A binder for this site on a bacterial stress-response A/B barrel domain-containing protein faces a mixed chemical problem. Helices present small and greasy side chains among charged ones, and the adjoining loops carry more charges of both signs. Nonpolar surface has to be covered without stranding a charge away from water or a partner. All structures and outcomes here are computed, not measured: a change in binding means a change in how a structure prediction model rates the interface.

The target sequence is: MSGPIRHIVMWRLRAETPAERTTARLKVKTLFEGLKGRIDGLTHIEVGLDVSDVDYACDVVLVSEFTSCAALKAYASHPEHLRVREELGDIRIGRFQVDYPVRAEAGA

The starting binder, a nanobody, is: QVQLVESGGGLVQAGGSLRLSCVVSGSDFSKSDFGWYRQAPGKQRELVAAIFGLGPTYYVDSVKGRFTISKDNAKKTVYLQMNSLKPEDTADYFCNLFTLKGKSIEVWGQGTQVTVSS

Predicted starting complex, target first:
């Protein structure tokens, strides 16, 4: 796949109190958004925090875009990304993911 | 046993500055996550700023650019530098500590009052 790829990951986080949940969510947001400008081929990154409060909601969603499938693969092993994973340790206890091609908007 | 002791609160005029301190004992300070929360009368306690493990920080929008969270590992102390204070910053300020990796630990201090007069 040669065009832009959108990489969407939702996580459930380990937390026993509201304050612990707030801290865990913000840690994921801060660490992943801190990758802006540090990963070749990463053109968009944001972490959303759930506001629905329904029992089946995940805690956070990573919304990211890469220039290509190759860039996304390189991201998985990038030192800056690995540093984020190490810092988060075992707080991510559930994961759901969709990667999909982004339709080109140029000349549309 | 982990203990957190806040200090540095007081009365200050709008536009002024205060530096809050939170001294931590009995923890692996350098790997812990810390936050400053505040609670105004009649309101719920809310996060103001956080500092995670090796340094990344987070601020709520209402204080971004005015407040700075930092820590000194040698002194086991977390700071909140508060500049350009506004009357709406008036609250009890609480330091907290989380160890989120592995076994969870959550600890709170007793709070320190900040009053900003107009």
């Amino acid at each position: 796949m040669s065009g832009p790829i959108r990489h969407i990951v939702m996580w459930r986080l380990r937390a026993e109190t509201p304050a612990e949940r707030t801290t865990a969510r913000l840690k994921v947001k801060t660490l992943f958004e801190g990758l802006k400008g540090r990963i070749d081929g990463l053109t968009h990154i944001e972490v959303g925090l759930d506001v629905s409060d329904v029992d089946y909601a995940c805690d956070v969603v990573l919304v990211s875009e890469f220039t290509s499938c190759a860039a996304l693969k390189a991201y998985a092993s990038h030192p800056e990304h690995l540093r984020v994973r190490e810092e988060l340790g075992d707080i991510r206890i559930g994961r759901f993911q969709v990667d999909y091609p982004v339709r080109a908007e140029a000349g549309a | 046993q982990v203990q957190l002791v806040e200090s540095g609160g007081g009365l200050v005029q709008a536009g002024g500055s205060l530096r809050l301190s939170c001294v931590v004992s009995g923890s692996d300070f350098s790997k812990s996550d810390f936050g400053w929360y505040r609670q105004a009368p009649g309101k719920q306690r809310e996060l103001v700023a956080a500092i995670f493990g090796l340094g990344p920080t987070y601020y709520v929008d209402s204080v971004k650019g005015r407040f700075t969270i930092s820590k000194d590992n040698a002194k086991k102390t977390v700071y909140l530098q508060m500049n350009s204070l506004k009357p709406e910053d008036t609250a009890d300020y609480f330091c907290n500590l989380f160890t989120l990796k592995g076994k969870s630990i959550e600890v709170w201090g007793q709070g320190t009052q900040v009053t900003v007069s107009s």

Numbering runs sequentially along each chain and follows no antibody scheme. Each round mutates the parent, the best binder so far.

What do F52L and G53A in CDR2 do together with G102K in CDR3?

Result: They are predicted to impair binding severely. In the parent, F52 lies against target L26, K27 and T30, while the G102 backbone hydrogen-bonds to target R14 and D90. The variant cannot be placed reliably, and no single mutation can be blamed.

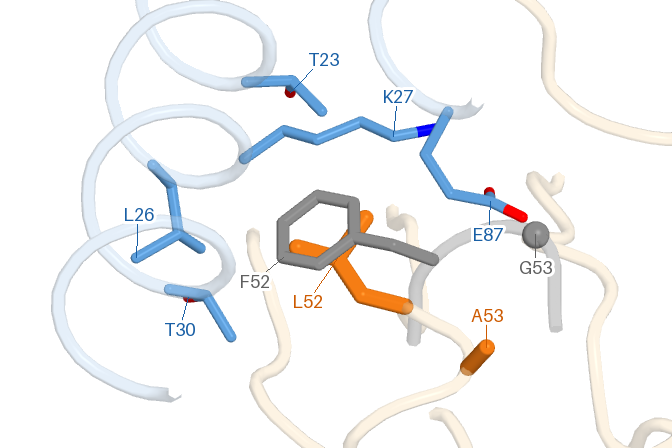
F52L and G53A near target L26, K27, T30 and E87, with old side chains gray, new ones orange and target residues blue. Throughout, dashed lines are the polar contacts of just the one model drawn; a bond that most other predictions lack is treated as absent in the text.

What happens with L100A in CDR3?

Result: The predicted effect is strongly negative. L100 covers target T23 and A24 and hydrogen-bonds to target R14 through its backbone. Alanine keeps no stable contact, and binder F98, G102 and W108 lose contacts too, suggesting that leucine helps seat the loop.

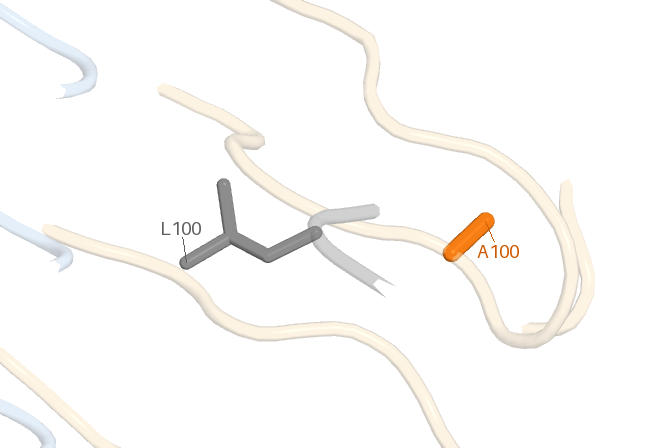
A close-up of L100A.

How does the combination F52V, Y58L and K101Y fare?

Result: It is far inferior by the score. F52 and Y58 both meet target L26 in the parent, and K101 touches target L88 and G89. The variant has no dependable binding mode, perhaps because both aromatic rings at L26 are gone.

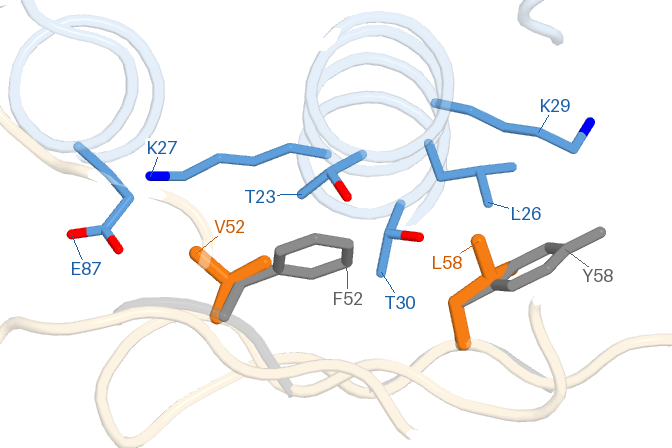
F52V and Y58L near target L26, K27 and T30.

What follows from L54K, Y58D and L100T?

Result: The set is predicted to be very damaging. Polar groups replace L54, which grazes target E87, and the side chains covering target L26, T23 and A24. Burying polar groups is generally costly, but with no trustworthy complex this explanation stays tentative.

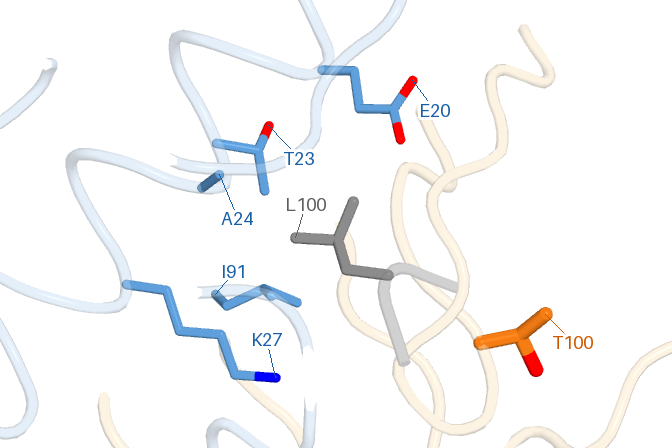
L100T near target T23, A24 and K27.

What is the effect of D33E in CDR1, with P56L and L100V?

Result: The trio is predicted to be tolerated, with no real gain, so the parent stays. E33 preserves aspartate's salt bridge to target K27. L56 touches target T30 as well as the L31 that proline reaches, while V100 loses leucine's contacts. Gains and losses may cancel.

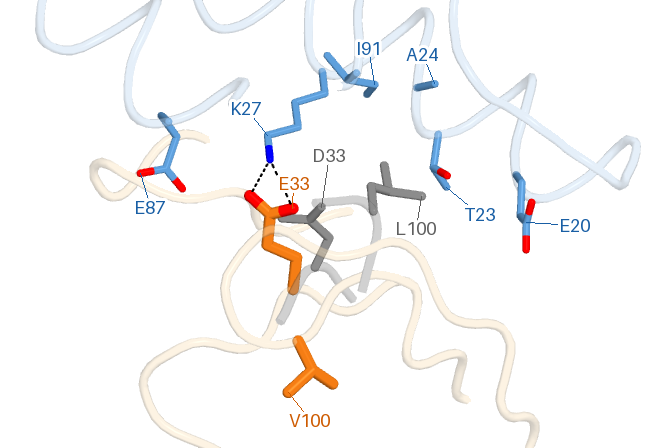
D33E and L100V near target T23, A24, K27 and E87.

What does L54G do in CDR2?

Result: It is predicted to improve binding and enters the parent. Leucine only brushes target E87, whereas glycine forms a backbone hydrogen bond to it. With no side chain and more torsional freedom, glycine probably lets the main chain approach the acid.

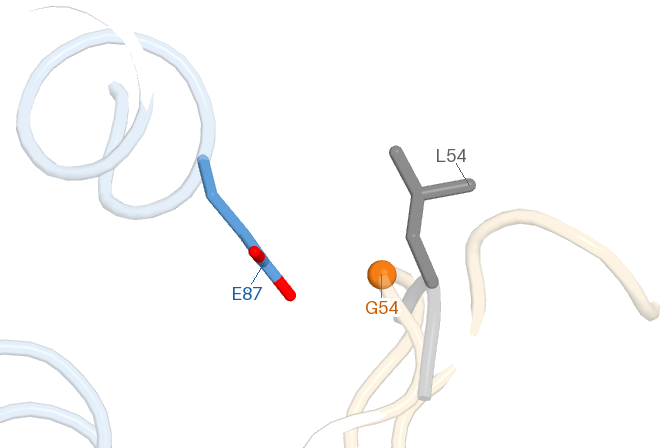
L54G beside target E87.

How does G54V compare at the same position?

Result: Valine is inferior by the score. The hydrogen bond to target E87 disappears and no lasting contact replaces it. As with leucine, a bulky side chain seems to hinder the backbone's approach.

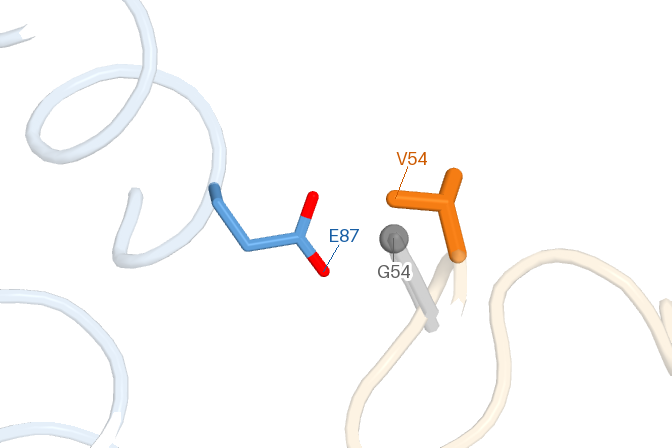
G54V beside target E87.

What happens with D33L?

Result: The predicted effect is negative and large. D33 pairs with target K27, and leucine, though similar in shape, cannot form a salt bridge. No convincing complex emerges. Since glutamate keeps the bridge in a tolerated variant, charge is probably what matters.

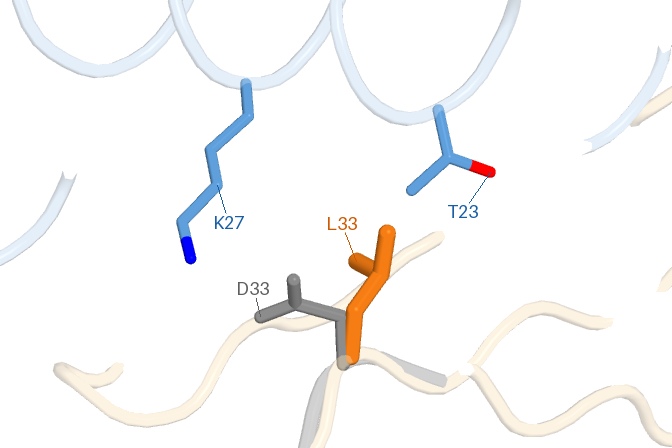
D33L near target T23 and K27.

What does L100V do on its own?

Result: It is predicted to impair binding. Leucine reaches target E20, T23 and A24, with its backbone bonded to target R14. The shorter valine holds none of these, so the other mutations in the earlier trio may have masked its cost.

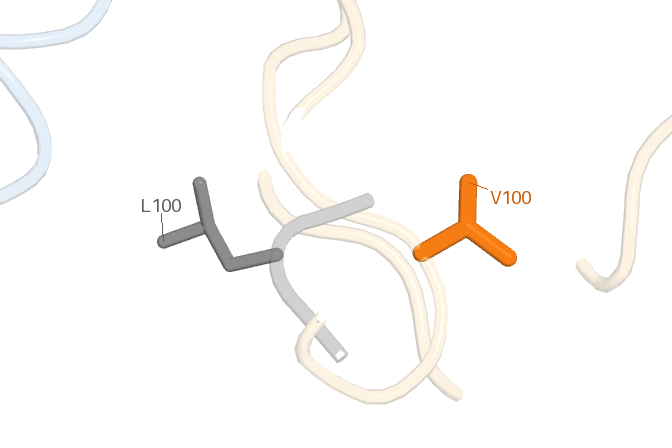
A close-up of L100V.

How do K101G, G102L and S104R perform in CDR3?

Result: The variant is superior by the score, and all three mutations carry forward. S104 hydrogen-bonds to target E20, but the longer, positive arginine forms salt bridges with both E16 and E20. L102 rests on target R14 and D90 and bonds to D90 through its backbone, where this parent's glycine hardly touches. Position 101 makes only glancing contact before and after. Binder L100 gains target I91 but loses its bond to R14. The charge pairing is a plausible contributor, though it is not isolated.

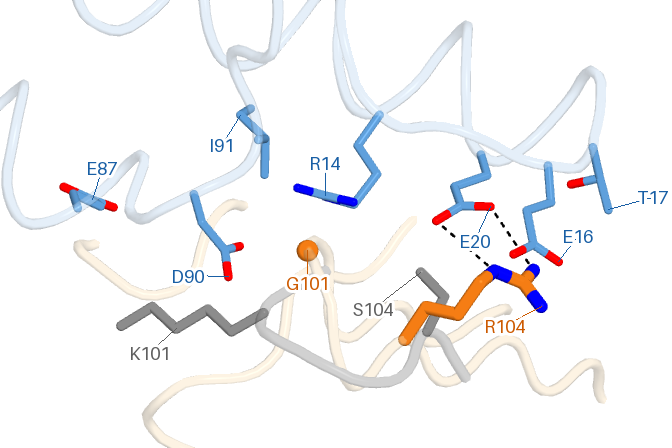
K101G and S104R near target R14, E16, E20 and D90.

What comes of E106M in CDR3?

Result: It is predicted to be highly damaging. E106 hydrogen-bonds to target T17, despite lying near the like charge of target E20. Methionine removes that repulsion but also the bond, and binder F98 slips off target A19 and E20. The polar contact appears to outweigh the repulsion.

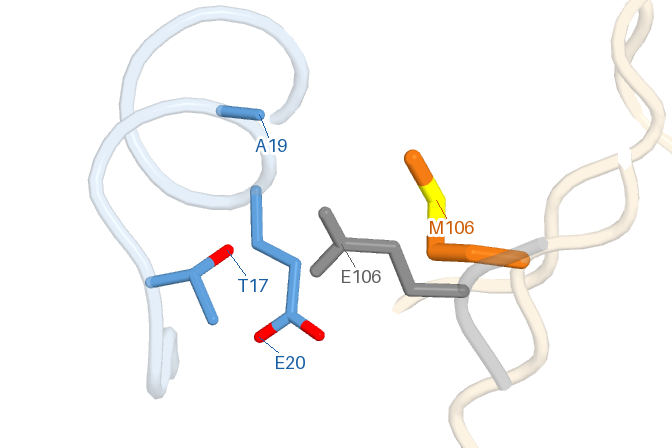
E106M near target T17, A19 and E20.

What do F52W, L102R and E106D do together?

Result: They are predicted to impair binding sharply. W52 keeps phenylalanine's contacts and adds target T23. R102 gains a salt bridge to target D90 but sits near the positive target R14. The shorter D106 no longer reaches target T17, and binder F98 again leaves A19 and E20. New contacts need not make a better interface.

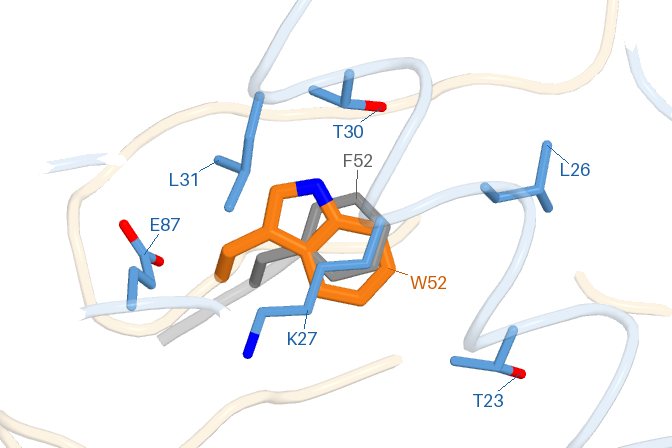
F52W near target T23, L26, K27 and T30.

How do T57D, F98L and R104L fare?

Result: The predicted effect is heavily negative. Position 57 skims target T30 either way. L98 keeps target T23 but lacks the ring's reach to A19 and E20. L104 touches those residues and bonds to E20 through its backbone, yet cannot replace arginine's salt bridges. Either loss could matter.

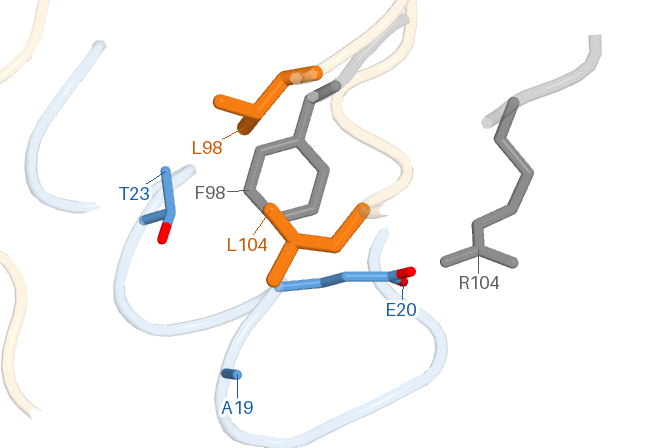
F98L and R104L near target A19, E20 and T23.

What is the effect of F52Q?

Result: This variant is far inferior by the score. Phenylalanine spreads over target L26, T30 and K27, whose stem is nonpolar. With glutamine the binder finds no reliable position, suggesting that a flexible amide is a poor substitute for the greasy ring.

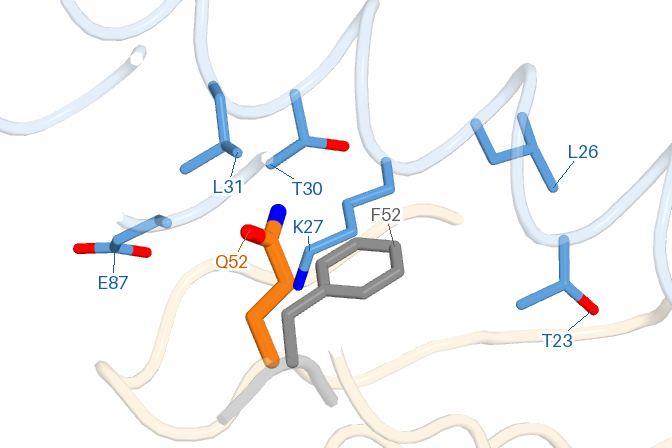
F52Q near target L26, K27, T30 and L31.

What follows from F98L, L102P and R104S?

Result: They are predicted to be severely damaging. L98 retains only target T23, and S104 forfeits the salt bridges to target E16 and E20. Proline, which has no backbone NH, loses the bond to target D90. The binder shifts, pulling its E106 away from target T17.

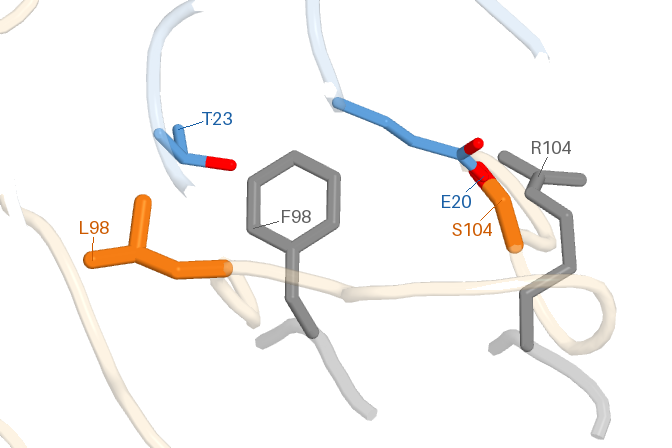
F98L and R104S near target E20 and T23.

What happens with D33E, F52L and L102F?

Result: The combination is predicted to impair binding greatly. E33 still pairs with target K27, and F102 keeps the backbone bond to target D90 while no longer resting against it. L52 loses target L26, and binder P56 leaves target L31. Thinner coverage of the helix is a plausible cause, though untested alone.

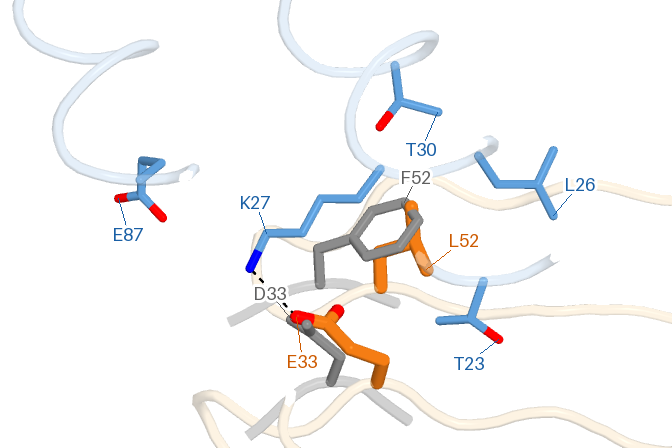
D33E and F52L near target L26, K27 and T30.

How do L102K, R104S and E106S perform?

Result: The predicted effect is negative. K102 keeps leucine's contacts but brings a positive charge near target R14. S104 trades salt bridges for a hydrogen bond to target E20, and S106 loses target T17. The contacts do not explain why this costs less than E106M alone.

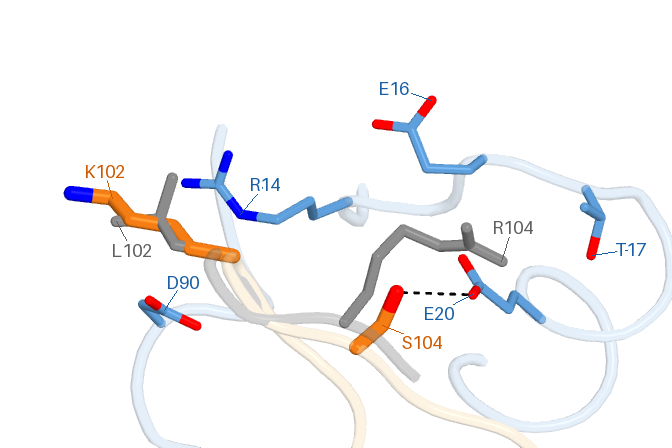
L102K and R104S near target R14, E16, E20 and D90.

What do P56A, L102A and I105V do?

Result: They are predicted to be advantageous, and all three enter the parent. A56 only grazes target T30 and L31, where proline rests on L31. A102 gives up packing against target D90 but keeps its backbone bond there and its contact with target R14. Position 105 has no persistent contact in either form. The contacts offer no clear reason for the gain.

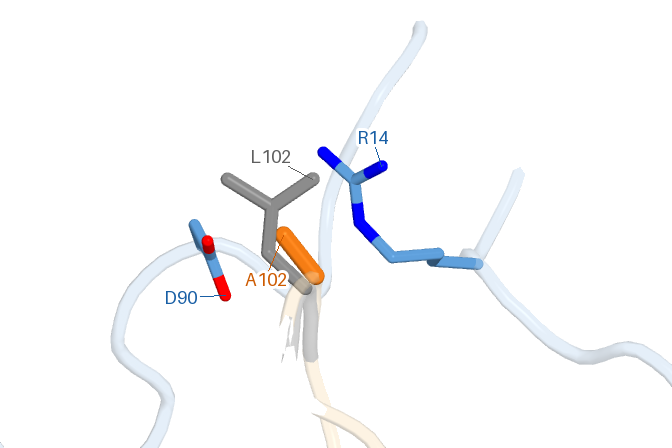
L102A near target R14 and D90.

What is the effect of A56T, F98L and A102W?

Result: The variant is much inferior by the score. It removes the ring covering target A19, E20 and T23, enlarges position 56 near target L31, and puts a bulky indole where alanine meets target R14 and D90. No credible complex is found, leaving the cause unresolved.

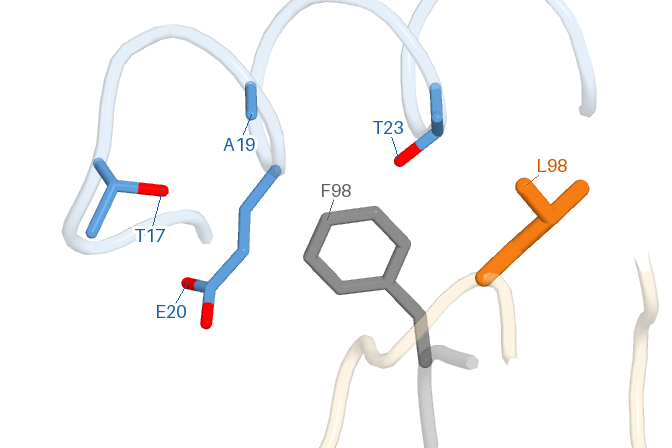
F98L near target A19, E20 and T23.

The best design carries L54G, P56A, K101G, G102A, S104R and I105V, and is predicted to bind far better than the start, with a confidently modelled interface.

Its sequence is: QVQLVESGGGLVQAGGSLRLSCVVSGSDFSKSDFGWYRQAPGKQRELVAAIFGGGATYYVDSVKGRFTISKDNAKKTVYLQMNSLKPEDTADYFCNLFTLGAKRVEVWGQGTQVTVSS

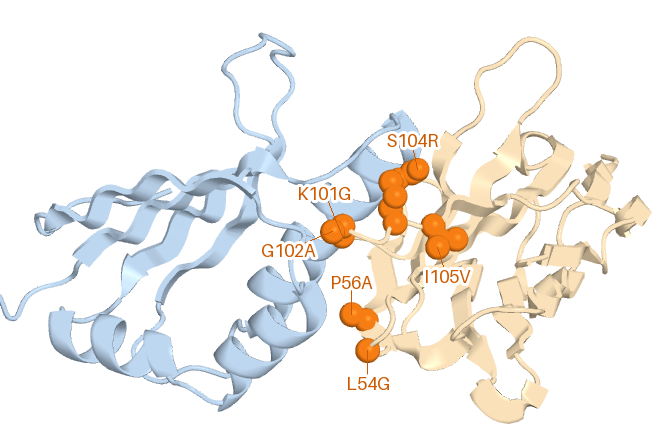
The whole final complex, with the target pale blue, the binder pale orange and side chains that differ from the start as orange spheres.

For this target, the predictions favor nonpolar cover along the helix: binder F52 over target L26, K27 and T30, Y58 at L26, F98 and framework W108 at A19, and L100 over T23 and A24. Single mutations support F52 and L100, while Y58 and F98 are changed only in combinations, and W108 is untested.

Around that core, they favor matched polar partners: an acid at binder position 33 for target K27, arginine at 104 for target E16 and E20, and glutamate at 106 for target T17. Glycine at binder 54 and alanine at 102 offer backbone hydrogen bonds to target E87 and D90. They disfavor shortening L100, making position 52 polar, putting greasy side chains in place of the acids at 33 and 106, and adding bulk at 54.